An aspartate sat on a helix at the heart of this site, and the starting nanobody gathered its CDR2 loop around it. The target was a DUF4376 domain-containing protein from Aeromonadaceae.

Target sequence: MENHKGKTVYNKQTKAERKITELGPIPDTETELAPGPDDVWDETTASWRLDPVAINRHQKAKHAEINTWRDQQEQTPVEHDGHHWDTDAASRARIISVLMAGVMPLDYWTDADNNDQPMTLDQLRELYAAIVQQGGRIHDRQRTMKADVSALTTIEEVQAYPVGWPAEVTA

Starting nanobody: QVQLQESGGGLVQAGGSLRLSCAVSGITVSDVIMYWYRQAPGKQRELVAIIYISGLLQYADSAKGRFTISRDNTKNTVYLQMDNLKPEDTAVYYCNARGPGGEYWGQGTQVTVSS

Predicted starting complex, target first:
Amino acid sequence: MENHKGKTVYNKQTKAERKITELGPIPDTETELAPGPDDVWDETTASWRLDPVAINRHQKAKHAEINTWRDQQEQTPVEHDGHHWDTDAASRARIISVLMAGVMPLDYWTDADNNDQPMTLDQLRELYAAIVQQGGRIHDRQRTMKADVSALTTIEEVQAYPVGWPAEVTA
Amino acid sequence: QVQLQESGGGLVQAGGSLRLSCAVSGITVSDVIMYWYRQAPGKQRELVAIIYISGLLQYADSAKGRFTISRDNTKNTVYLQMDNLKPEDTAVYYCNARGPGGEYWGQGTQVTVSS
Repeated sequence: MENHKGKTVYNKQTKAERKITELGPIPDTETELAPGPDDVWDETTASWRLDPVAINRHQKAKHAEINTWRDQQEQTPVEHDGHHWDTDAASRARIISVLMAGVMPLDYWTDADNNDQPMTLDQLRELYAAIVQQGGRIHDRQRTMKADVSALTTIEEVQAYPVGWPAEVTA
Repeated sequence: QVQLQESGGGLVQAGGSLRLSCAVSGITVSDVIMYWYRQAPGKQRELVAIIYISGLLQYADSAKGRFTISRDNTKNTVYLQMDNLKPEDTAVYYCNARGPGGEYWGQGTQVTVSS
């Protein structure tokens, strides 16, 4: 009779831990290999592997974090001509209305610091182009971060994935 | 059909520099996460640097401030610039690609840093 008394084993399906108290071989339903919390047993390799459902759940959570980041970036003022300008939906709508009308309502535009800056129609058009270009960079950034997260193979990597701009975030 | 080929390794004195290259074929480097790993004799392979699809960079503590990972999309190549090298940097360096199509490894390039 094999003697495995005192060894710790784990159920391959439930992951339930026990210490062996009986003589005889270790049952085929158990393993001495300790599982992680998100592991499932792989009989082909006789080892634990990460449950694909668990990875997918964590990837979806990180995608939601990236969406929150994108929404925050779309509200962040853009720098243009030495000033910061509001980029929220209401601010963009006011700019669009003036550009479509082709008439400046005043000879200035108020920046994000609540200071009035001299502004012509052509200058407002340049500001709007800068806002649109930043929106494009934000859109492209969130898509490539989601591509990164989809390519990661462990929950630890997904959880640690840094959401944000590459180098300029910490300048 | 995917192939990763490292080059640029060799013998260098402590304090010196090397630039490793990982030439990639069969996939586009900007569509995958690219990694550098290293393995010294008798030790486990360890992460050195990551360049994400998004362009984010990440370094192991041992590499921070001395090593720089970069990507040249026109040459489909990833680089590891290693400055201020130390004898403990002696290892075989591997590039690794991960993406939706799978995981791929290069053959490795030897870096030896003498005292």

All structures and binding effects described here were computed, and none is an experimental finding. Numbering runs sequentially along each chain, rather than by an antibody scheme, so residues above 115 always belong to the target.

The aspartate, D148, was contacted by the binder's I33 in CDR1 and by Y52, I53 and S54 in CDR2. Binder L56 lay against the loop carrying Y161 and P162, while R98 in CDR3 reached T153 and E157.

## Variant 1: M34->V + G99->A

Binder M34 had no lasting contact with the target, and G99 only grazed A151. In this variant, the predicted interaction was strengthened, and it became the incumbent, the design on which further changes were made.

V34 stayed off the interface and A99 still grazed A151, but neighbouring P100 now rested against S150 and A151. Replacing glycine may have steadied CDR3, although neither change was tested alone.

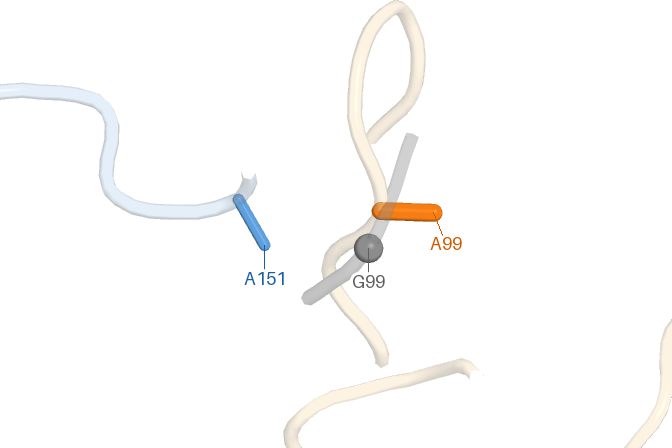
G99->A is shown beside target A151, with the old residue in gray, the new one in orange and the target in blue. These views use one predicted model apiece and draw its polar contacts as dashes; the text goes by what most predictions agree on, which may be fewer bonds.

## Variant 2: V32->I + L56->R

Binder V32 made no persistent contact, while L56 leaned on P162. Predicted recognition of the target was far poorer, and the nanobody could not be placed reliably. A charged arginine may suit the proline surface less well than leucine, but an indirect effect of I32 remained possible.

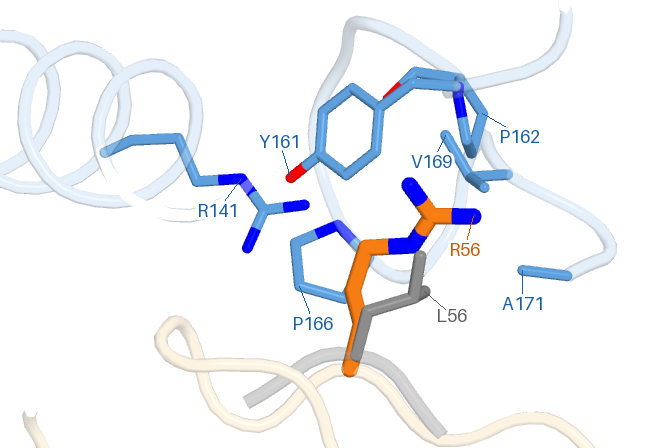
L56->R is overlaid on the earlier pose, near target R141, Y161 and P162.

## Variant 3: Y35->R + Y52->N + L56->F

Binder Y35 hydrogen-bonded to E157, Y52 lay against D148 and Y161, and L56 touched P162. Carrying these changes, the modelled complex appeared much less stable than the incumbent.

The pose shifted. R35 formed a salt bridge with E157 and a hydrogen bond to T153, and F56 spread over Y161, P162, V169 and T170. However, N52 did not reach Y161, I33 left D148, and I53 lost both A147 and its backbone hydrogen bond to D148. Gains at the edges apparently could not repay a loosened centre.

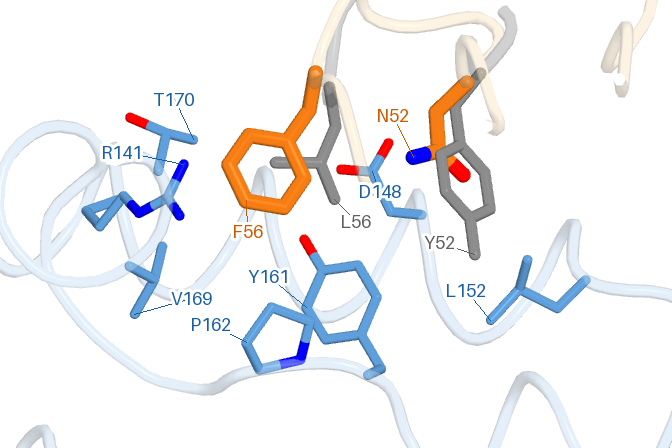
L56->F and Y52->N are shown near target D148, Y161 and P162, with the old binder laid onto the new pose.

## Variant 4: Y52->I + I53->Y

Binder Y52 spanned D148 and Y161. I53 nestled against T144, A147 and D148, with its backbone bonded to the aspartate. With these changes, predicted binding weakened sharply, and no dependable pose emerged. Position 52 may have missed its flat ring, or tyrosine at 53 may have crowded the helix.

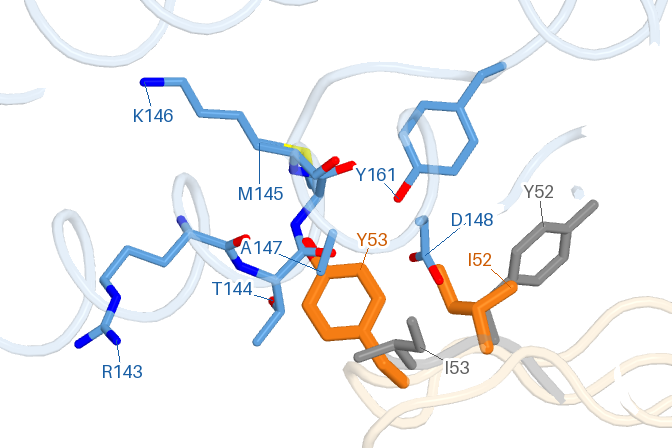
I53->Y and Y52->I are overlaid on the earlier pose, beside target T144, A147, D148 and Y161.

## Variant 5: I53->R + A99->P

Binder I53 covered T144, A147 and D148, and A99 brushed A151. Following these changes, the complex was predicted to be far less stable, with its geometry unresolved. Arginine may have been a poor substitute for compact hydrophobic packing, and a second proline beside P100 could have distorted CDR3.

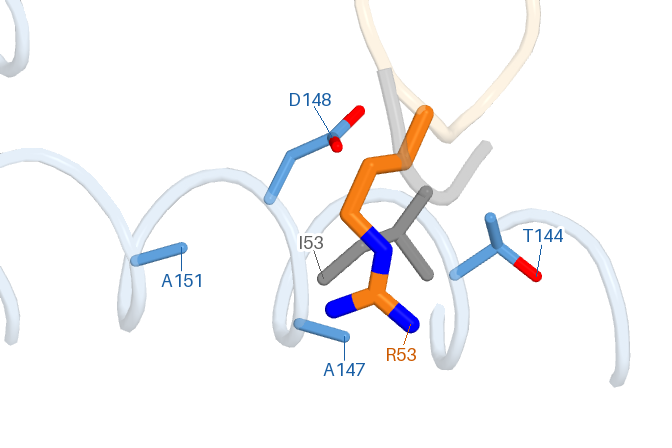
I53->R is shown with target T144, A147, D148 and A151.

## Variant 6: Y52->H + Q58->E

Binder Y52 contacted D148 and Y161, while Q58 touched A171, the last residue of the target chain. In this variant, the computed interaction was greatly weakened, leaving no trustworthy pose. Glutamate might have been repelled by the chain's terminal carboxylate or the generally acidic target, but this pair alone could not assign blame.

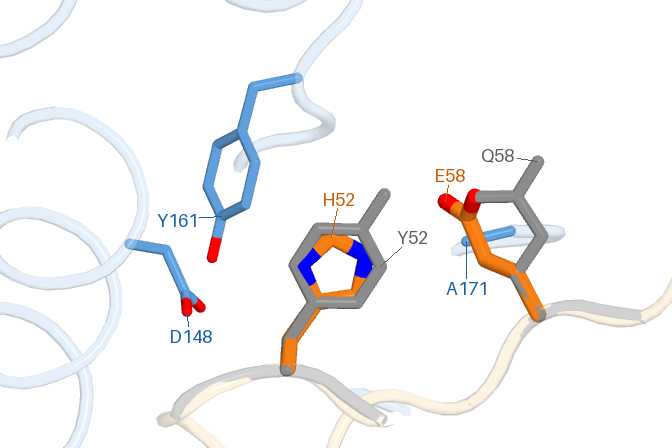
Y52->H and Q58->E are overlaid on the earlier pose, with target D148, Y161 and A171.

## Variant 7: Y52->E + R98->K

Binder Y52 sat against D148 and Y161, and R98 hydrogen-bonded to T153 while pairing with E157. Modelled recognition was much poorer, and the binder's placement was uncertain. Lysine preserved the positive charge at 98, so the likelier difficulty was a new carboxylate beside D148.

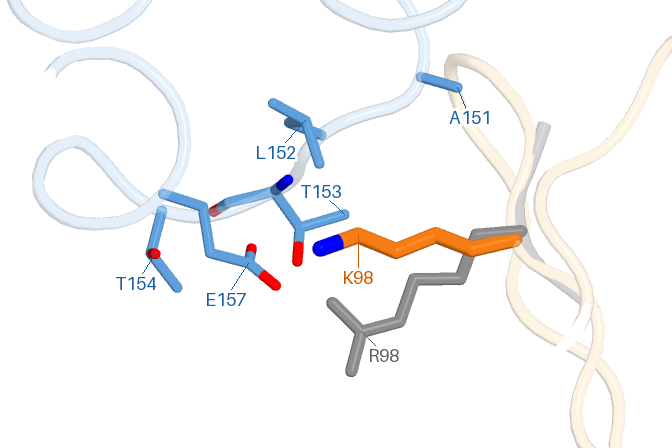
R98->K is overlaid on the earlier pose, near target T153 and E157.

## Variant 8: Y52->L + S54->D

Binder Y52 met D148 and Y161. S54 hydrogen-bonded to both, touched T144, and made backbone hydrogen bonds with R141 and D148. Carrying these changes, the predicted complex appeared far less stable than the incumbent and had no well-defined arrangement. Aspartate would remove a hydroxyl donor and set like charges together, though losing the ring at 52 may also have mattered.

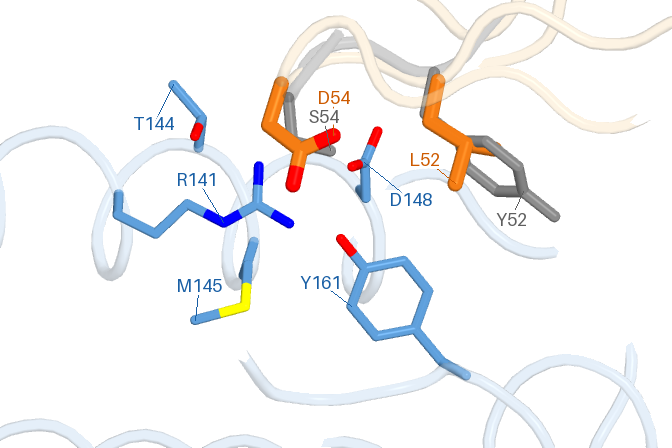
S54->D and Y52->L are overlaid on the earlier pose, among target R141, D148 and Y161.

## Variant 9: Y52->D + S54->G + P100->I

Binder Y52 and S54 both engaged D148 and Y161, and P100 rested on S150 and A151. With these changes, expected binding fell steeply, and no reliable contacts could be read. An acid next to D148, the missing serine hydroxyl and a looser CDR3 were all plausible causes.

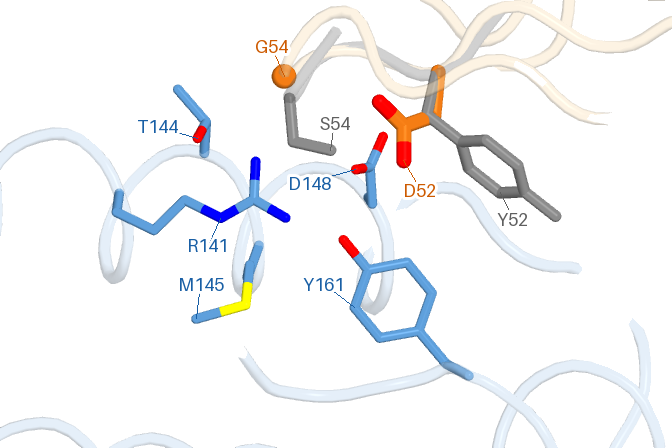
S54->G and Y52->D are overlaid on the earlier pose, near target R141, D148 and Y161.

## Variant 10: I33->K + L56->I

Binder I33 fitted against D148, A151 and L152, and L56 against P162. Following these changes, the computed complex was much less stable, without a convincing pose. Lysine might seem attractive near D148, but its charge probably sat badly against nonpolar A151 and L152. The altered branching at 56 could have contributed.

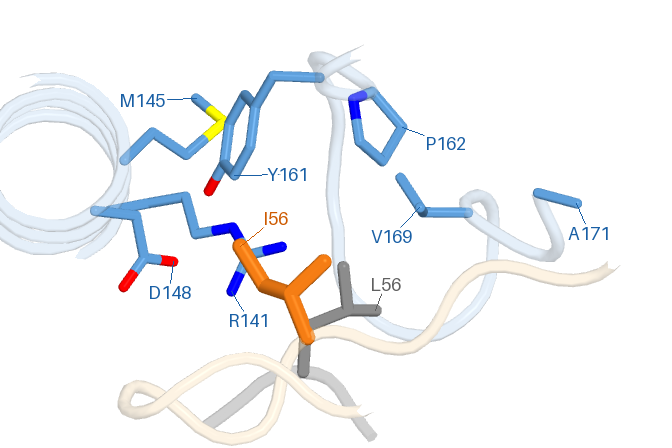
L56->I is shown near target Y161, P162 and V169.

## Variant 11: I53->Q + P100->Y

Binder I53 lay across T144, A147 and D148, and P100 across S150 and A151. In this variant, the predicted interaction was weakened, though less severely than in the preceding losses.

Q53 kept the backbone bond to D148 and added another hydrogen bond to it, but gave up T144 and A147. Y100 only skimmed S150 and A151, and I33 lost A151. Close packing along this helix seemed worth more than an extra polar bond.

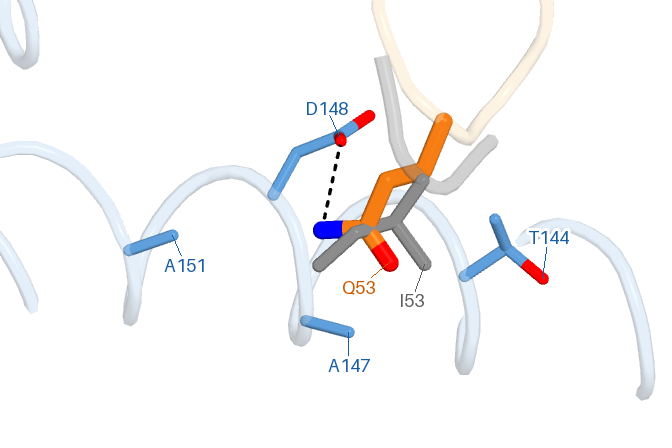
I53->Q is shown against target T144, A147, D148 and A151.

## Variant 12: I33->N + R98->I

Binder I33 touched D148, A151 and L152, while R98 bonded to T153 and E157. Recognition was predicted to be far poorer, and the nanobody found no settled position. Both changes plausibly mismatched their surroundings, putting a polar amide on a largely nonpolar patch and a hydrocarbon opposite polar partners.

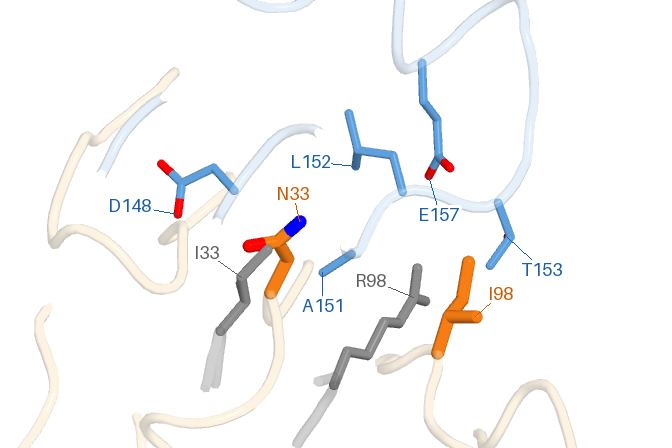
I33->N and R98->I are shown with target D148, A151, L152, T153 and E157.

## Variant 13: L56->W + R98->K

Binder L56 touched only P162, and R98 held T153 and E157. Carrying these changes, the modelled complex appeared more stable than the incumbent, and both were carried forward.

W56 extended over Y161, P162, G164, W165, P166 and A167, and hydrogen-bonded to the backbone of P162. K98 kept arginine's hydrogen bond and salt bridge while also leaning on T153. The broad indole against this proline-rich loop was an appealing explanation, but its share could not be separated from lysine's.

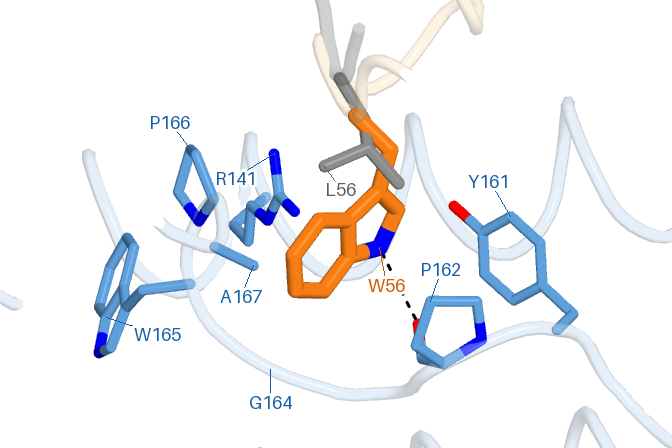
L56->W is shown beside target Y161, P162, W165 and P166.

## Variant 14: S54->K + W56->F + Y59->F

Binder S54 bonded to R141, D148 and Y161, W56 covered the loop from Y161 to A167, and Y59 had no regular target partner. With these changes, predicted binding weakened greatly, and the pose became indeterminate. Lysine was probably too long for the serine's niche, while phenylalanine at 56 offered less surface and no hydrogen-bond donor.

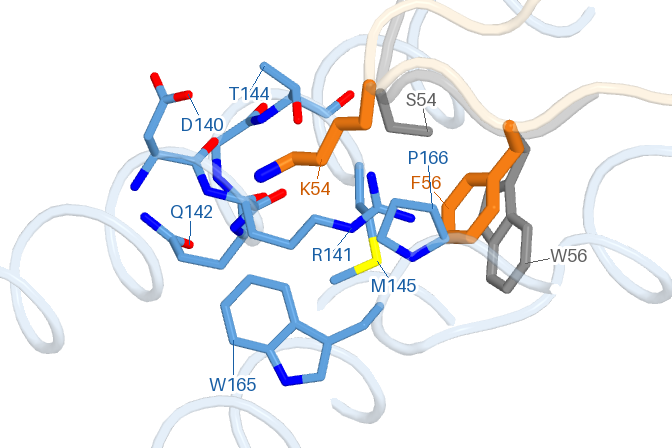
W56->F and S54->K are overlaid on the earlier pose, near target R141, T144, W165 and P166.

## Variant 15: I33->L + Y35->R + A99->S

Binder I33 sat against D148, A151 and L152, Y35 bonded to E157, and A99 grazed A151. Following these changes, the modelled complex was far less stable.

L33 made only glancing contact with D148 and L152, and S99 still grazed A151. R35 gained a salt bridge to E157 while K98 lost its own. Arginine may therefore have merely taken over an existing partner, while leucine seemed to fit less snugly than isoleucine.

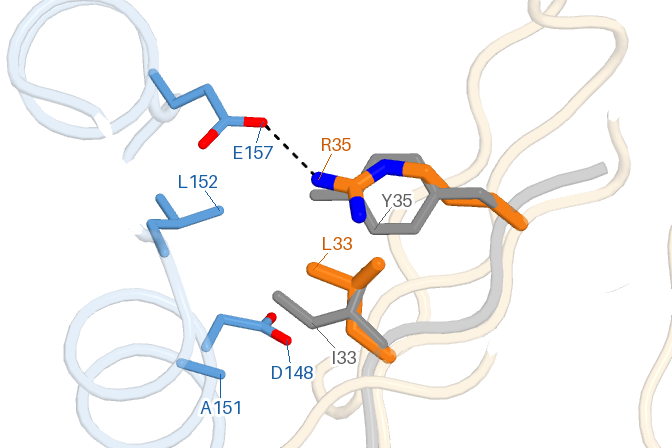
I33->L and Y35->R are shown with target D148, A151, L152 and E157.

## Variant 16: Y52->H + Q58->K + A99->K

Binder Y52 contacted D148 and Y161, Q58 by now had no lasting contact, and A99 brushed A151. In this variant, the predicted interaction was strengthened, making it the new incumbent.

H52 retained tyrosine's partners, K58 made no stable contact, and K99 only brushed A151. W56 actually lost W165, P166 and its hydrogen bond to P162, so the contacts did not explain the gain. Added positive charge may have suited the acidic target. Histidine's acceptance here also suggested that E58 had been the liability in variant 6, although the backgrounds differed.

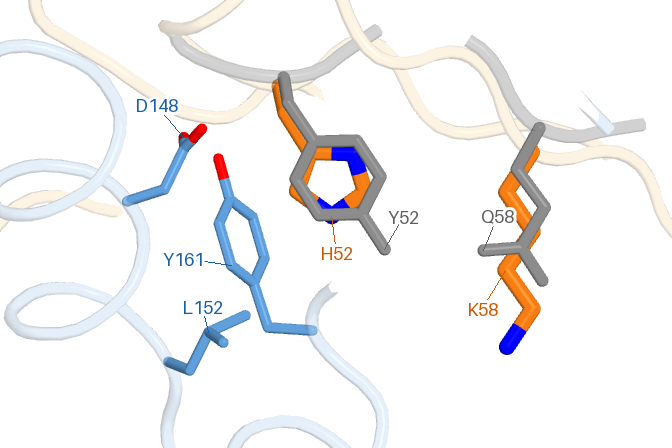
Y52->H and Q58->K are shown with target D148, L152 and Y161.

## Variant 17: Y35->R + I53->Y + S54->E

Binder Y35 bonded to E157, I53 covered T144, A147 and D148, and S54 linked R141, D148 and Y161. Computed recognition was much poorer, with no credible pose to inspect. Glutamate probably brought unwelcome bulk and charge toward D148, but R35 and Y53 had each appeared in other losing variants too.

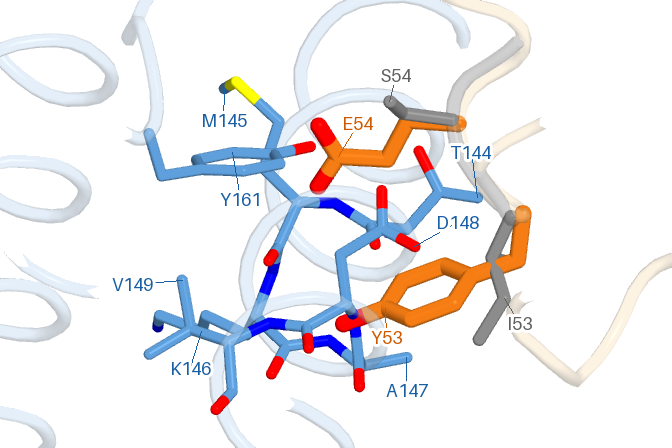
S54->E and I53->Y are overlaid on the earlier pose, beside target T144, A147, D148 and Y161.

## Variant 18: H52->A + S54->L

Binder H52 rested against D148 and Y161, and S54 hydrogen-bonded to both. Carrying these changes, the predicted complex appeared far less stable than the incumbent, and its arrangement was unclear. Alanine presumably left a gap where the ring had been, while leucine forced nonpolar bulk into a hydrogen-bond network.

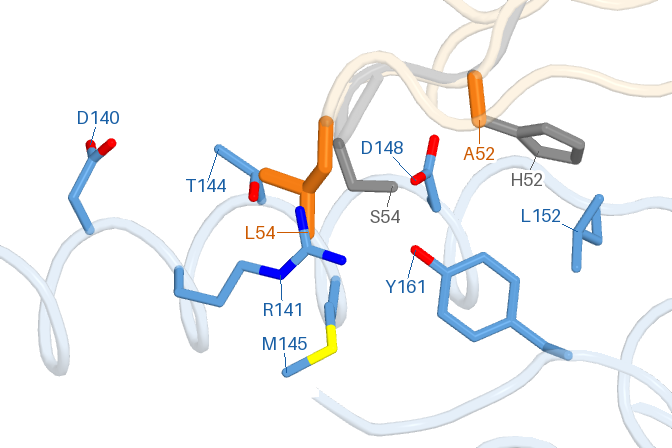
S54->L and H52->A are overlaid on the earlier pose, among target R141, T144, D148 and Y161.

## The resulting design

The best design was variant 16: QVQLQESGGGLVQAGGSLRLSCAVSGITVSDVIVYWYRQAPGKQRELVAIIHISGWLKYADSAKGRFTISRDNTKNTVYLQMDNLKPEDTAVYYCNAKKPGGEYWGQGTQVTVSS

It differed from the start by M34->V + Y52->H + L56->W + Q58->K + R98->K + G99->K. Its predicted binding was far better than the starting nanobody's, although confidence in the modelled interface was only moderate.

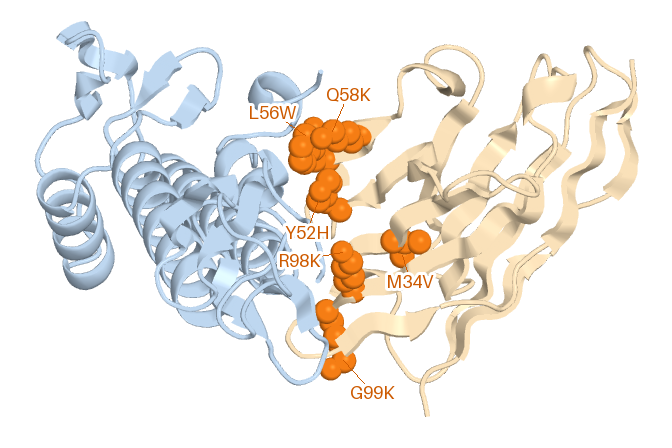
The whole final complex is shown with the target in pale blue, the binder in pale orange and the side chains that differ from the start as orange spheres.

## What this target wanted

The predictions favored a close fit around target D148 and Y161. On the binder, that meant an aromatic ring at 52, either tyrosine or histidine, isoleucines at 33 and 53 against the helix, and a small hydrogen-bonding serine at 54. Every variant that replaced I33, I53 or S54 fared worse, though always in company with other changes.

Around that centre, they favored tryptophan at 56 against Y161 and P162, tyrosine at 35 bonding to E157, a basic residue at 98 beside T153, and proline at 100 against S150 and A151. Lysines at 58 and 99 were accommodated with little or no direct contact.

They disfavored combinations that put acids in CDR2, bulk at 54, polar or charged side chains at 33 and 53, or arginine at 35. Above all, new hydrogen bonds and salt bridges did not improve predicted binding when packing along the D148 helix loosened with them.